# Editing an antibody Fv against Aeromicrobium immunity protein 51

The target was immunity protein 51 of a polymorphic toxin system from Aeromicrobium.

Target sequence: MTDAAPFRLWTGDDAPSLVLDCGGTPVDDLVLSRQTEPNGYFWEGVLTLLDPLLADSLELDSEADMFCAYGEISSLDRARVLLEPYVLEPERMASLLDRADAEGIDLDDLADPMPVGRPTLFSRLFRRHG

Starting Fv, numbered sequentially along each chain: VH: QVQLVQSGAEVKKPGSSVKVSCKASGYPSLFHATHWVRQAPGQGLEWMGWIRMDNGDTQYNEKFKGRVTITADKSTSTAYMELSSLRSEDTAVYYCARTHLREMYWGQGTTVTVSS VL: DIQMTQSPSSLSASVGDRVTITCKASQNIWKNVAWYQQKPGKAPKSLISSASRLQSGVPSRFSGSGSGTDFTLTISSLQPEDFATYFCQQYYSKVWTFGQGTKVEIK

Backbone model:
């Protein structure tokens, strides 16, 4: 069961990363009751809705059971600070879900990666390090 | 571009062991699970287990528990699957797989043939 | 474990036909379904993830639909290169399970 430190900010290797293991969060039951799965793609959508410029500055690489983002440590920490209340506080998440519903936003599709065109910031970093 | 490159084909005798490697190249995430899946000739796909390199966590299909060991070497971004006490029924192509940017990547497969 | 029941096990169709393959999960898995194409001697190739998300480089004649327990892969106009075995996979759990496959033969 996930508790007081939901996100891990990994800074000790080649790629700074922000990770949330999905499942067992205080908001899971609420999100499920709204017919939405609180998976990694959902959390990418939450970030994108809350701060689209911050989301765009990161490389989002989640799985069904894990949110994962790469980027500059300061941007990752901003994302962590922004997201933590929504992981921990059902009333805060309820308001966000109400907003998404009102705007016709499907959170698990909102943060669609760009399949063409712009290389991500993270991809450029790894080219230089590799 | 993420690529999973597996070790070469193996021919083994019953009762022996095989260890198959799977090297990730490109940006190899430590946090994404590397899964092992096999396919016997003419059969479907059978999940064997997974590992996460960041913490070494594993989980195995109960069918193989006691015969399969999955390990990883973070420094080379390589996962390993070792299957012991081999039987002729273990003849199969063994694949590793993992996700990147919402896409599933598979290794090229490693053919393991168990025969006397 | 979550069972994935796929049908049909095989089918024959002509170029240009609409082909539909179904997959049923033994429990709610939301949209956590992937579809793969596998040709003889090759590793599986991703077609669809998240039930309906088309993968990079996959022709638009492929589509996926469904949520919960019932999922469908559709090929809107079958082409000669679509001769292959197709299978579904759930990844709601890290204990992955696969449908048994559907062999598509072109007449």
């Amino acid at each position: 069961m996930t508790d007081a430190a939901p996100f891990r900010l990994w800074t000790g290797d080649d790629a700074p990363s922000l990770v949330l293991d999905c499942g067992g969060t205080p908001v899971d039951d609420l999100v499920l009751s709204r017919q939405t799965e609180p998976n990694g793609y959902f959390w990418e959508g939450v970030l994108t809705l809350l701060d689209p410029l911050l989301a765009d500055s990161l490389e989002l690489d989640s799985e069904a059971d894990m949110f994962c983002a790469y980027g500059e440590i300061s941007s990752l920490d901003r994302a962590r600070v922004l997201l933590e209340p929504y992981v921990l506080e059902p009333e805060r998440m309820a308001s966000l879900l109400d907003r998404a519903d009102a705007e016709g936003i499907d959170l698990d599709d909102l943060a669609d990666p760009m399949p063409v065109g712009r290389p991500t910031l993270f991809s450029r970093l790894f080219r230089r390090h590799g | 571009q993420v690529q999973l490159v597996q070790s070469g084909a193996e021919v083994k005798k019953p009762g022996s062991s095989v260890k198959v490697s799977c090297k990730a190249s490109g940006y190899p995430s430590l946090f994404h699970a590397t899964h092992w899946v096999r396919q016997a000739p003419g059969q479907g796909l059978e999940w064997m287990g997974w590992i996460r390199m960041d913490n070494g966590d594993t989980q195995y299909n109960e069918k193989f528990k006691g015969r399969v060991t999955i390990t990883a070497d973070k420094s080379t971004s390589t996962a390993y699957m070792e299957l012991s006490s081999l039987r002729s029924e273990d003849t199969a192509v063994y694949y590793c797989a993992r996700t990147h940017l919402r896409e599933m990547y598979w290794g090229q497969g490693t053919t393991v043939t168990v025969s006397s | 474990d979550i069972q994935m029941t796929q049908s049909p096990s095989s089918l024959s169709a002509s170029v240009g036909d609409r082909v539909t393959i179904t997959c049923k999960a033994s429990q709610n898995i939301w949209k956590n379904v992937a579809w793969y194409q596998q040709k003889p001697g090759k590793a599986p190739k991703s077609l669809i993830s998240s039930a309906s998300r088309l993968q990079s480089g996959v022709p638009s004649r492929f589509s996926g639909s469904g949520s919960g327990t019932d999922f469908t892969l559709t090929i809107s106009s079958l082409q000669p290169e679509d001769f292959a075995t197709y299978f579904c996979q759930q990844y709601y759990s890290k204990v992955w399970t696969f449908g048994q496959g559907t062999k598509v033969e072109i007449k």

All structures and binding effects described here came from computation rather than measurement.

## 1. VH L101F

VH L101F, in CDR-H3, left predicted affinity about the same. The leucine lay against target E59 and D61, and its backbone hydrogen-bonded to D61. Phenylalanine kept these contacts and also reached target L60 and Y70. The larger side chain apparently had room but brought no clear benefit, so the starting Fv remained the working design.

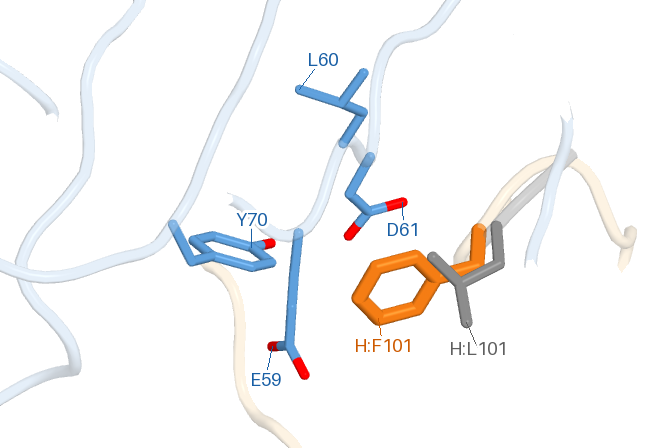
VH L101F with target E59, L60, D61 and Y70, showing the old side chain in gray, the new one in orange and target residues in blue. In every panel, a dashed line is a polar contact in that particular model; the text follows the consensus of the predictions, so the two can differ.

## 2. VH H100P

With VH H100P, one position earlier in the loop, the modelled interaction got much weaker. Histidine had formed a hydrogen bond with target D61, whereas proline found no lasting partner. The antibody also moved on the target, and VH L101 lost touch with target E59. Proline cannot donate a hydrogen bond and restricts the backbone, so both the missing bond and a distorted loop may have contributed. The edit was dropped.

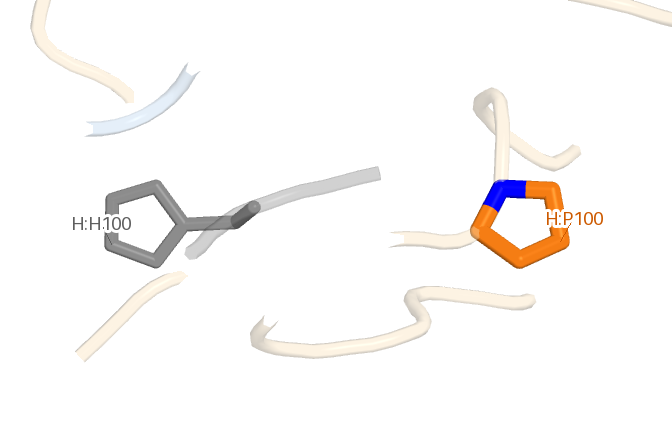
VH H100P, with the old binder superimposed on the new pose and no target residue near enough to draw.

## 3. VH T99V

Also in CDR-H3, VH T99V was computed to be unfavorable and was not kept. Valine resembles threonine in shape but has a methyl in place of the hydroxyl. The hydrogen bond to target E63 disappeared, leaving only a glancing contact with target D61.

As the antibody resettled, VH H100 lost its bond to target D61, and VL R53 lost its salt bridge to target D112. New contacts from VL N32 to target Y41 and from VL R53 to target P113 apparently did not compensate. The hydroxyl may have helped position the loop over this acidic stretch.

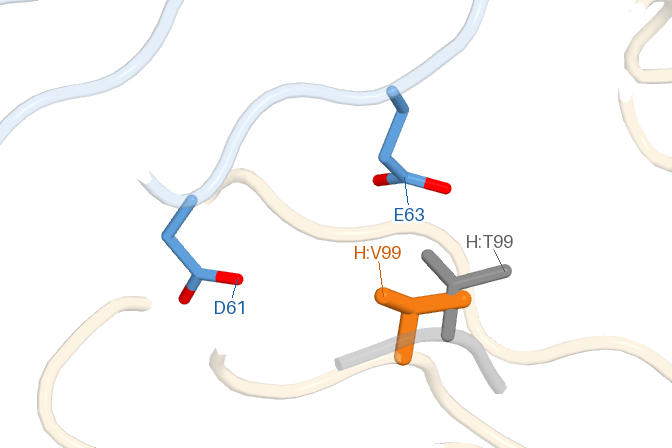
VH T99V with target D61 and E63.

## 4. VL K94H

VL K94H, in CDR-L3, was computed to be roughly neutral. Lysine had rested against target D65 and formed a salt bridge with it. Histidine stayed against the same residue and offered a hydrogen bond, suggesting that a polar partner could serve here without a full positive charge. The working design kept its lysine.

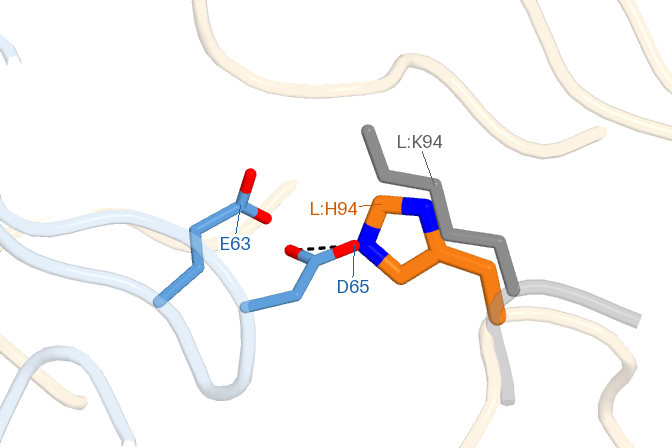
VL K94H beside target E63 and D65.

## 5. VH S29A

The design carrying VH S29A, in CDR-H1, was about as likely to bind as the working design, by the model. Removing the hydroxyl cost a hydrogen bond to target Y70, and the binding orientation changed. VH L101 traded target E59 for Y70, VH H100 met target F122, and VL N32 met target Y41, while VL W30 left target T36. These gains and losses may have balanced out. Serine was retained.

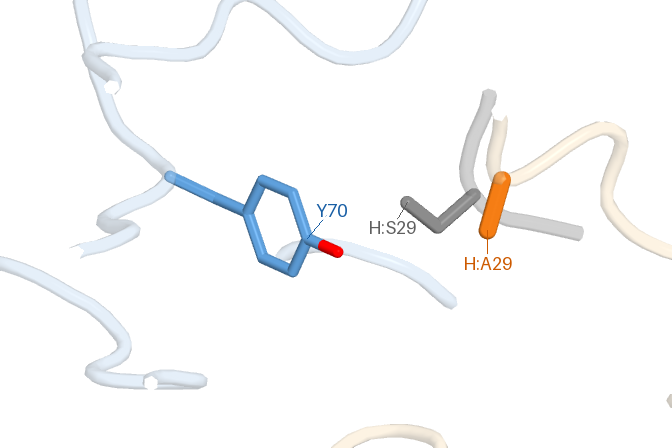
VH S29A next to target Y70.

## 6. VH R52H

Predicted affinity was lower after VH R52H, in CDR-H2. The arginine sat near the similarly charged target R8, but it also formed a salt bridge with target D21. The shorter histidine hydrogen-bonded to target D65 instead, the antibody shifted, and the bond between VH H100 and target D61 was lost. The salt bridge was probably worth more than any relief from repulsion, and arginine stayed.

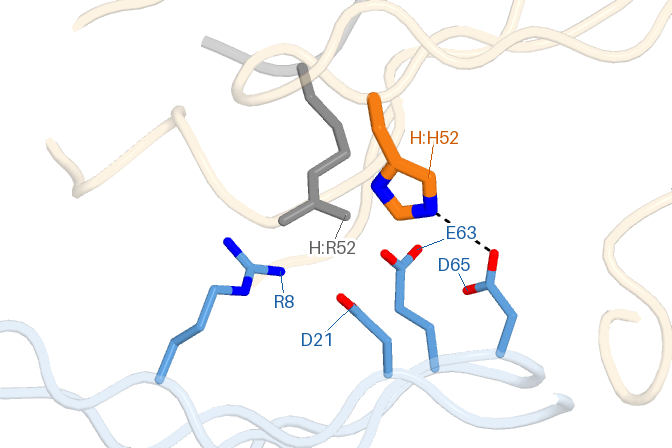
VH R52H among target R8, D21, E63 and D65.

## 7. VH H32S and VL N32L

Combining VH H32S in CDR-H1 with VL N32L in CDR-L1 gave a design that was inferior by the score. The histidine had hydrogen-bonded to the backbone of target D61 and nestled against D61, E63 and M66. The small serine merely grazed target L32. In VL, leucine replaced a hydrogen bond to target E37 with a contact to target R34.

In the rearranged complex, VH H100 again lost its bond to target D61, and VH R102 came away from target Y41. Either edit, or both, could have caused the decline, and neither was carried forward.

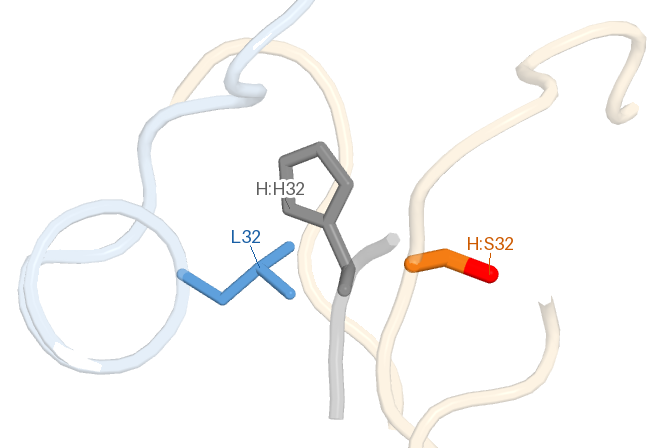
VH H32S near target L32, with the old binder superimposed on the new pose.

## 8. VL Y92K

VL Y92K, in CDR-L3, left the modelled interaction essentially unchanged. Tyrosine had leaned against target E37, and lysine formed a salt bridge with that residue. Charged groups must give up some contact with water to pair, which may explain the even trade. The working design retained tyrosine.

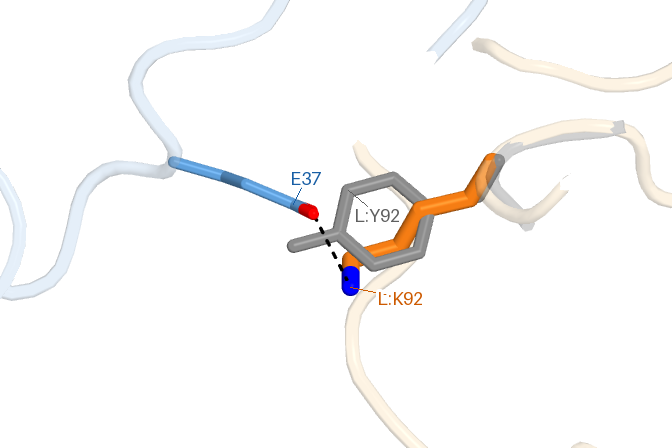
VL Y92K beside target E37, with the old binder overlaid on the new pose.

## 9. VH L101D and VL W30Q

Together, VH L101D and VL W30Q made the antibody far less likely to bind, by the model. Aspartate preserved the backbone hydrogen bond to target D61 but lost leucine's close fit against target E59 and D61. It also brought a negative charge to an acidic patch.

In CDR-L1, tryptophan had covered target Q35, T36 and E37, while glutamine touched T36 and hydrogen-bonded to the backbone of E37. Charge repulsion and lost nonpolar surface were both plausible causes, although the edits' shares could not be separated. Both were discarded.

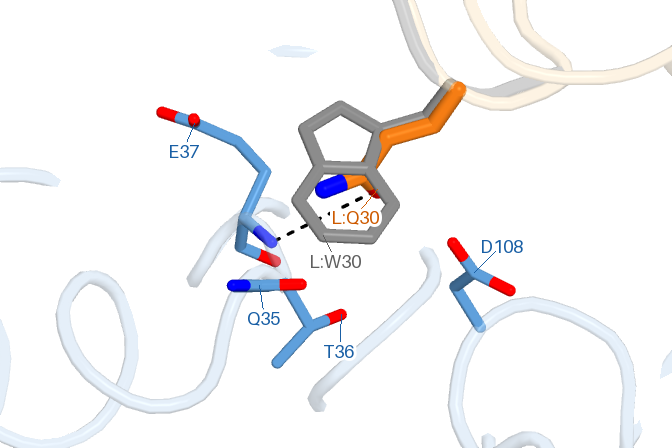
VL W30Q with target Q35, T36, E37 and D108, the old binder overlaid on the new pose.

## 10. VH L30I

VH L30I, in CDR-H1, was computed to be favorable. Leucine had rested on target W10, yet isoleucine made no consistent contact with the target. Instead, the neighboring VH P28 and S29 settled against target Y70. Isoleucine branches closer to the backbone and may have adjusted the loop's shape, though its own contacts did not explain the gain. This became the working design.

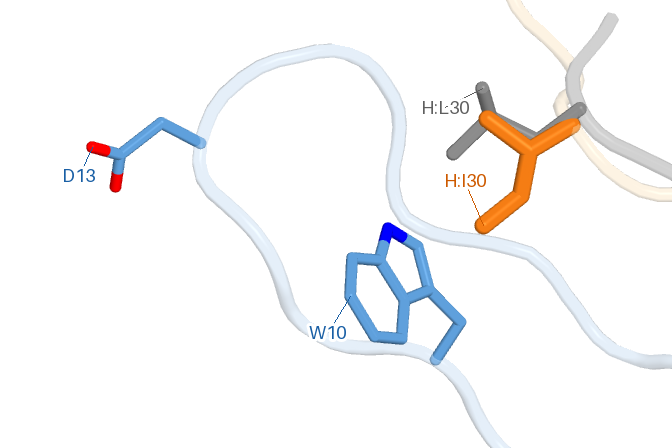
VH L30I with target W10 and D13.

## 11. VH P28L

Adding VH P28L to the new working design made little difference to predicted affinity. Proline had sat against target Y70, which leucine only brushed, and VH H32 lost a contact with target C68. Neither contact appeared essential, nor did the rigidity of proline at this point in CDR-H1. The edit was not adopted.

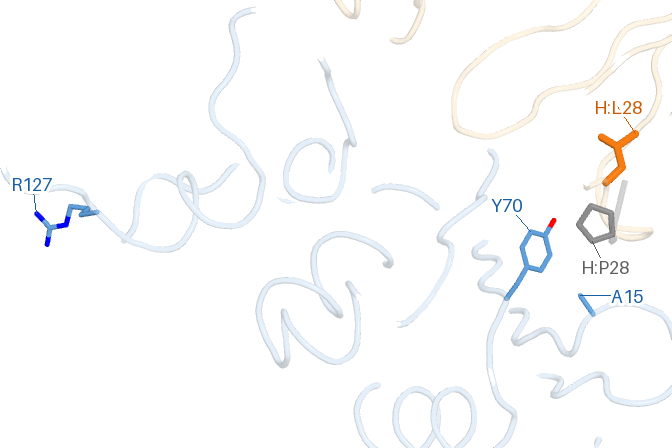
VH P28L with target A15, Y70 and R127.

## 12. VH H32Y

By the score, VH H32Y was on a par with the working design. Tyrosine gave up histidine's hydrogen bond to the backbone of target D61 and made only light contact with target E63 and M66. Nearby, VH P28 left target Y70, but VH S29 hydrogen-bonded to it, and VH F31 gained contacts with target S17 and C68. The rest of the loop may therefore have made up the loss. Histidine stayed in place.

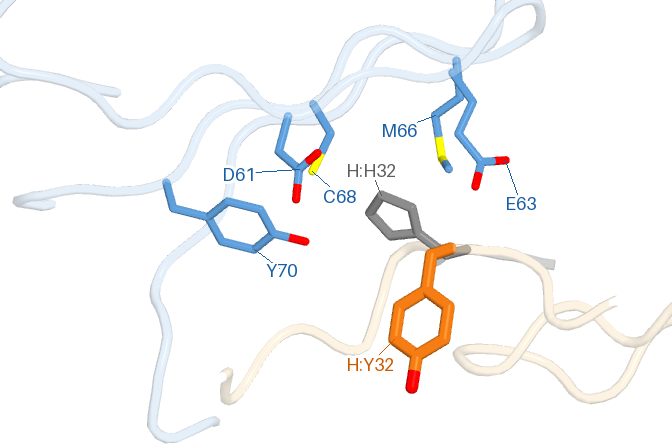
VH H32Y among target D61, E63, M66, C68 and Y70.

## 13. VH D54W

The modelled interaction got stronger with VH D54W, in CDR-H2. Aspartate had formed a salt bridge with target R8, whereas tryptophan lay against both R8 and W10. A broad indole ring suits arginine and aromatic neighbors, and covering them may have been worth more than the charge pair.

Elsewhere, VH S29 regained its hydrogen bond to target Y70, VH F31 touched target S17, and VL K94 added a salt bridge to target E63. VH P28 and S29 lost their snug fit against target Y70, as did VH H32 against target C68. The edit joined VH L30I in the working design.

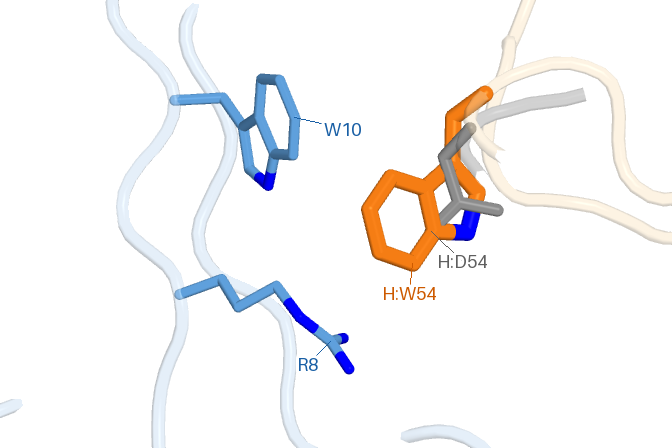
VH D54W beside target R8 and W10.

## 14. VL K31R

Predicted affinity held about level with VL K31R, in CDR-L1. Lysine already formed salt bridges with target D106 and D108. Arginine kept them, pressed against D108 and reached target D109 too. This acidic cluster seemed equally well served by either positive side chain, and lysine was retained.

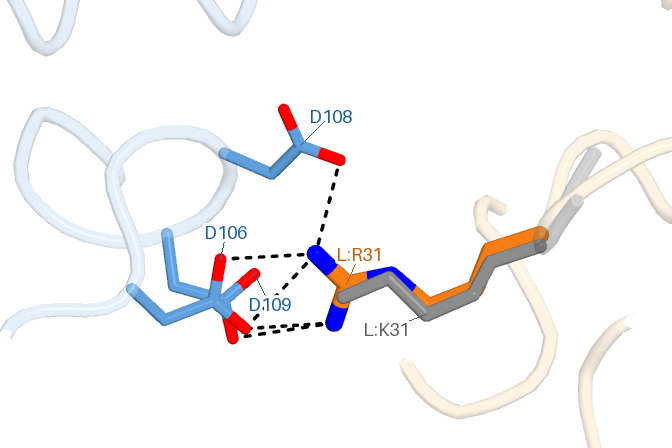
VL K31R with target D106, D108 and D109.

## 15. VH F31H and VL N32D

VH F31H and VL N32D together produced a design that was superior by the score. In CDR-H1, phenylalanine had contacted target W10, S17, V19 and M66. Histidine kept a ring against W10, V19 and M66, extended to target C68 and Y70, and hydrogen-bonded to S17. A polar ring plausibly suited this largely nonpolar strand surface with a hydroxyl in its midst.

The VL aspartate lost asparagine's hydrogen bond to target E37 and put a negative charge beside that glutamate. Meanwhile, VH W54 gained contact with target M1, and VL K94 settled against target D65. The histidine's chemistry looked more helpful, but neither edit was tried alone, so the gain belonged to the pair. Both were kept.

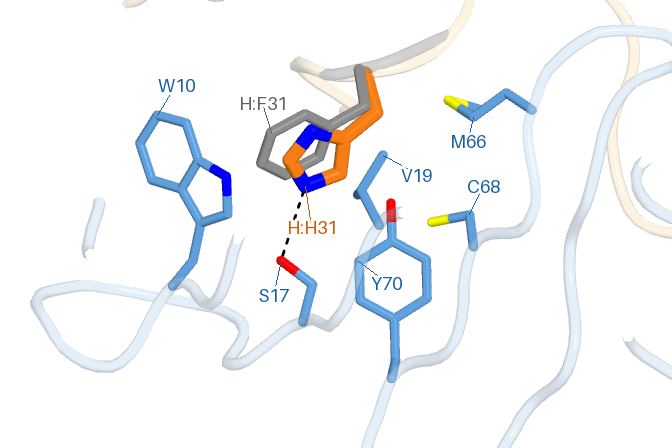
VH F31H with target W10, S17, V19, M66, C68 and Y70.

## The final design

The best design carried VH L30I, F31H and D54W with VL N32D. Its predicted affinity was much higher than that of the starting Fv, and its interface was modelled with confidence.

Final sequence: VH: QVQLVQSGAEVKKPGSSVKVSCKASGYPSIHHATHWVRQAPGQGLEWMGWIRMWNGDTQYNEKFKGRVTITADKSTSTAYMELSSLRSEDTAVYYCARTHLREMYWGQGTTVTVSS VL: DIQMTQSPSSLSASVGDRVTITCKASQNIWKDVAWYQQKPGKAPKSLISSASRLQSGVPSRFSGSGSGTDFTLTISSLQPEDFATYFCQQYYSKVWTFGQGTKVEIK

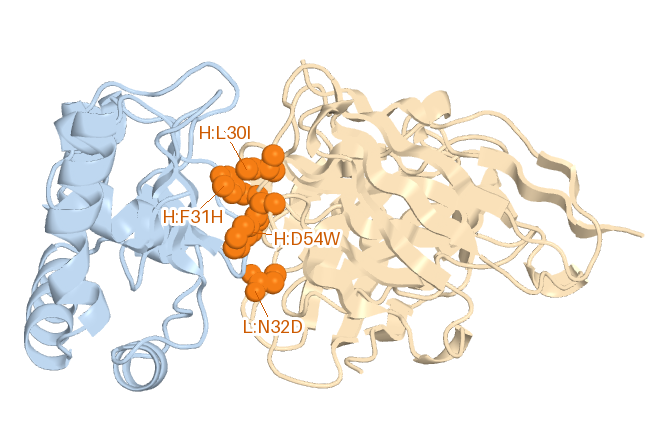
The final complex, with the target in pale blue, the binder in pale orange and side chains that differ from the start as orange spheres.

## What this target wants from a binder

The predictions favored rings over the target's strands: tryptophan at VH 54 against target R8 and W10, and histidine at VH 31, tested only alongside VL D32, over target S17 and V19. Isoleucine was preferred to leucine at VH 30.

At the acidic loop around target D61 and E63, they favored hydrogen-bonding side chains at VH 99 and 100 and a sizeable nonpolar one, leucine or phenylalanine, at VH 101. Histidine or tyrosine served at VH 32, while VL W30 covered target Q35 to E37. Positive side chains met the surrounding acids, with VH R52 at target D21, VH R102 at E44, VL K31 at D108 and D109, VL R53 at D112 and VL K94 at D65.

The predictions argued against proline at VH 100, valine at VH 99 and histidine at VH 52, and against pairing VH S32 with VL L32 or VH D101 with VL Q30. Every design that lost the hydrogen bond from VH H100 to target D61 had lower predicted affinity, while an extra salt bridge at VL 31 or 92 brought no clear gain.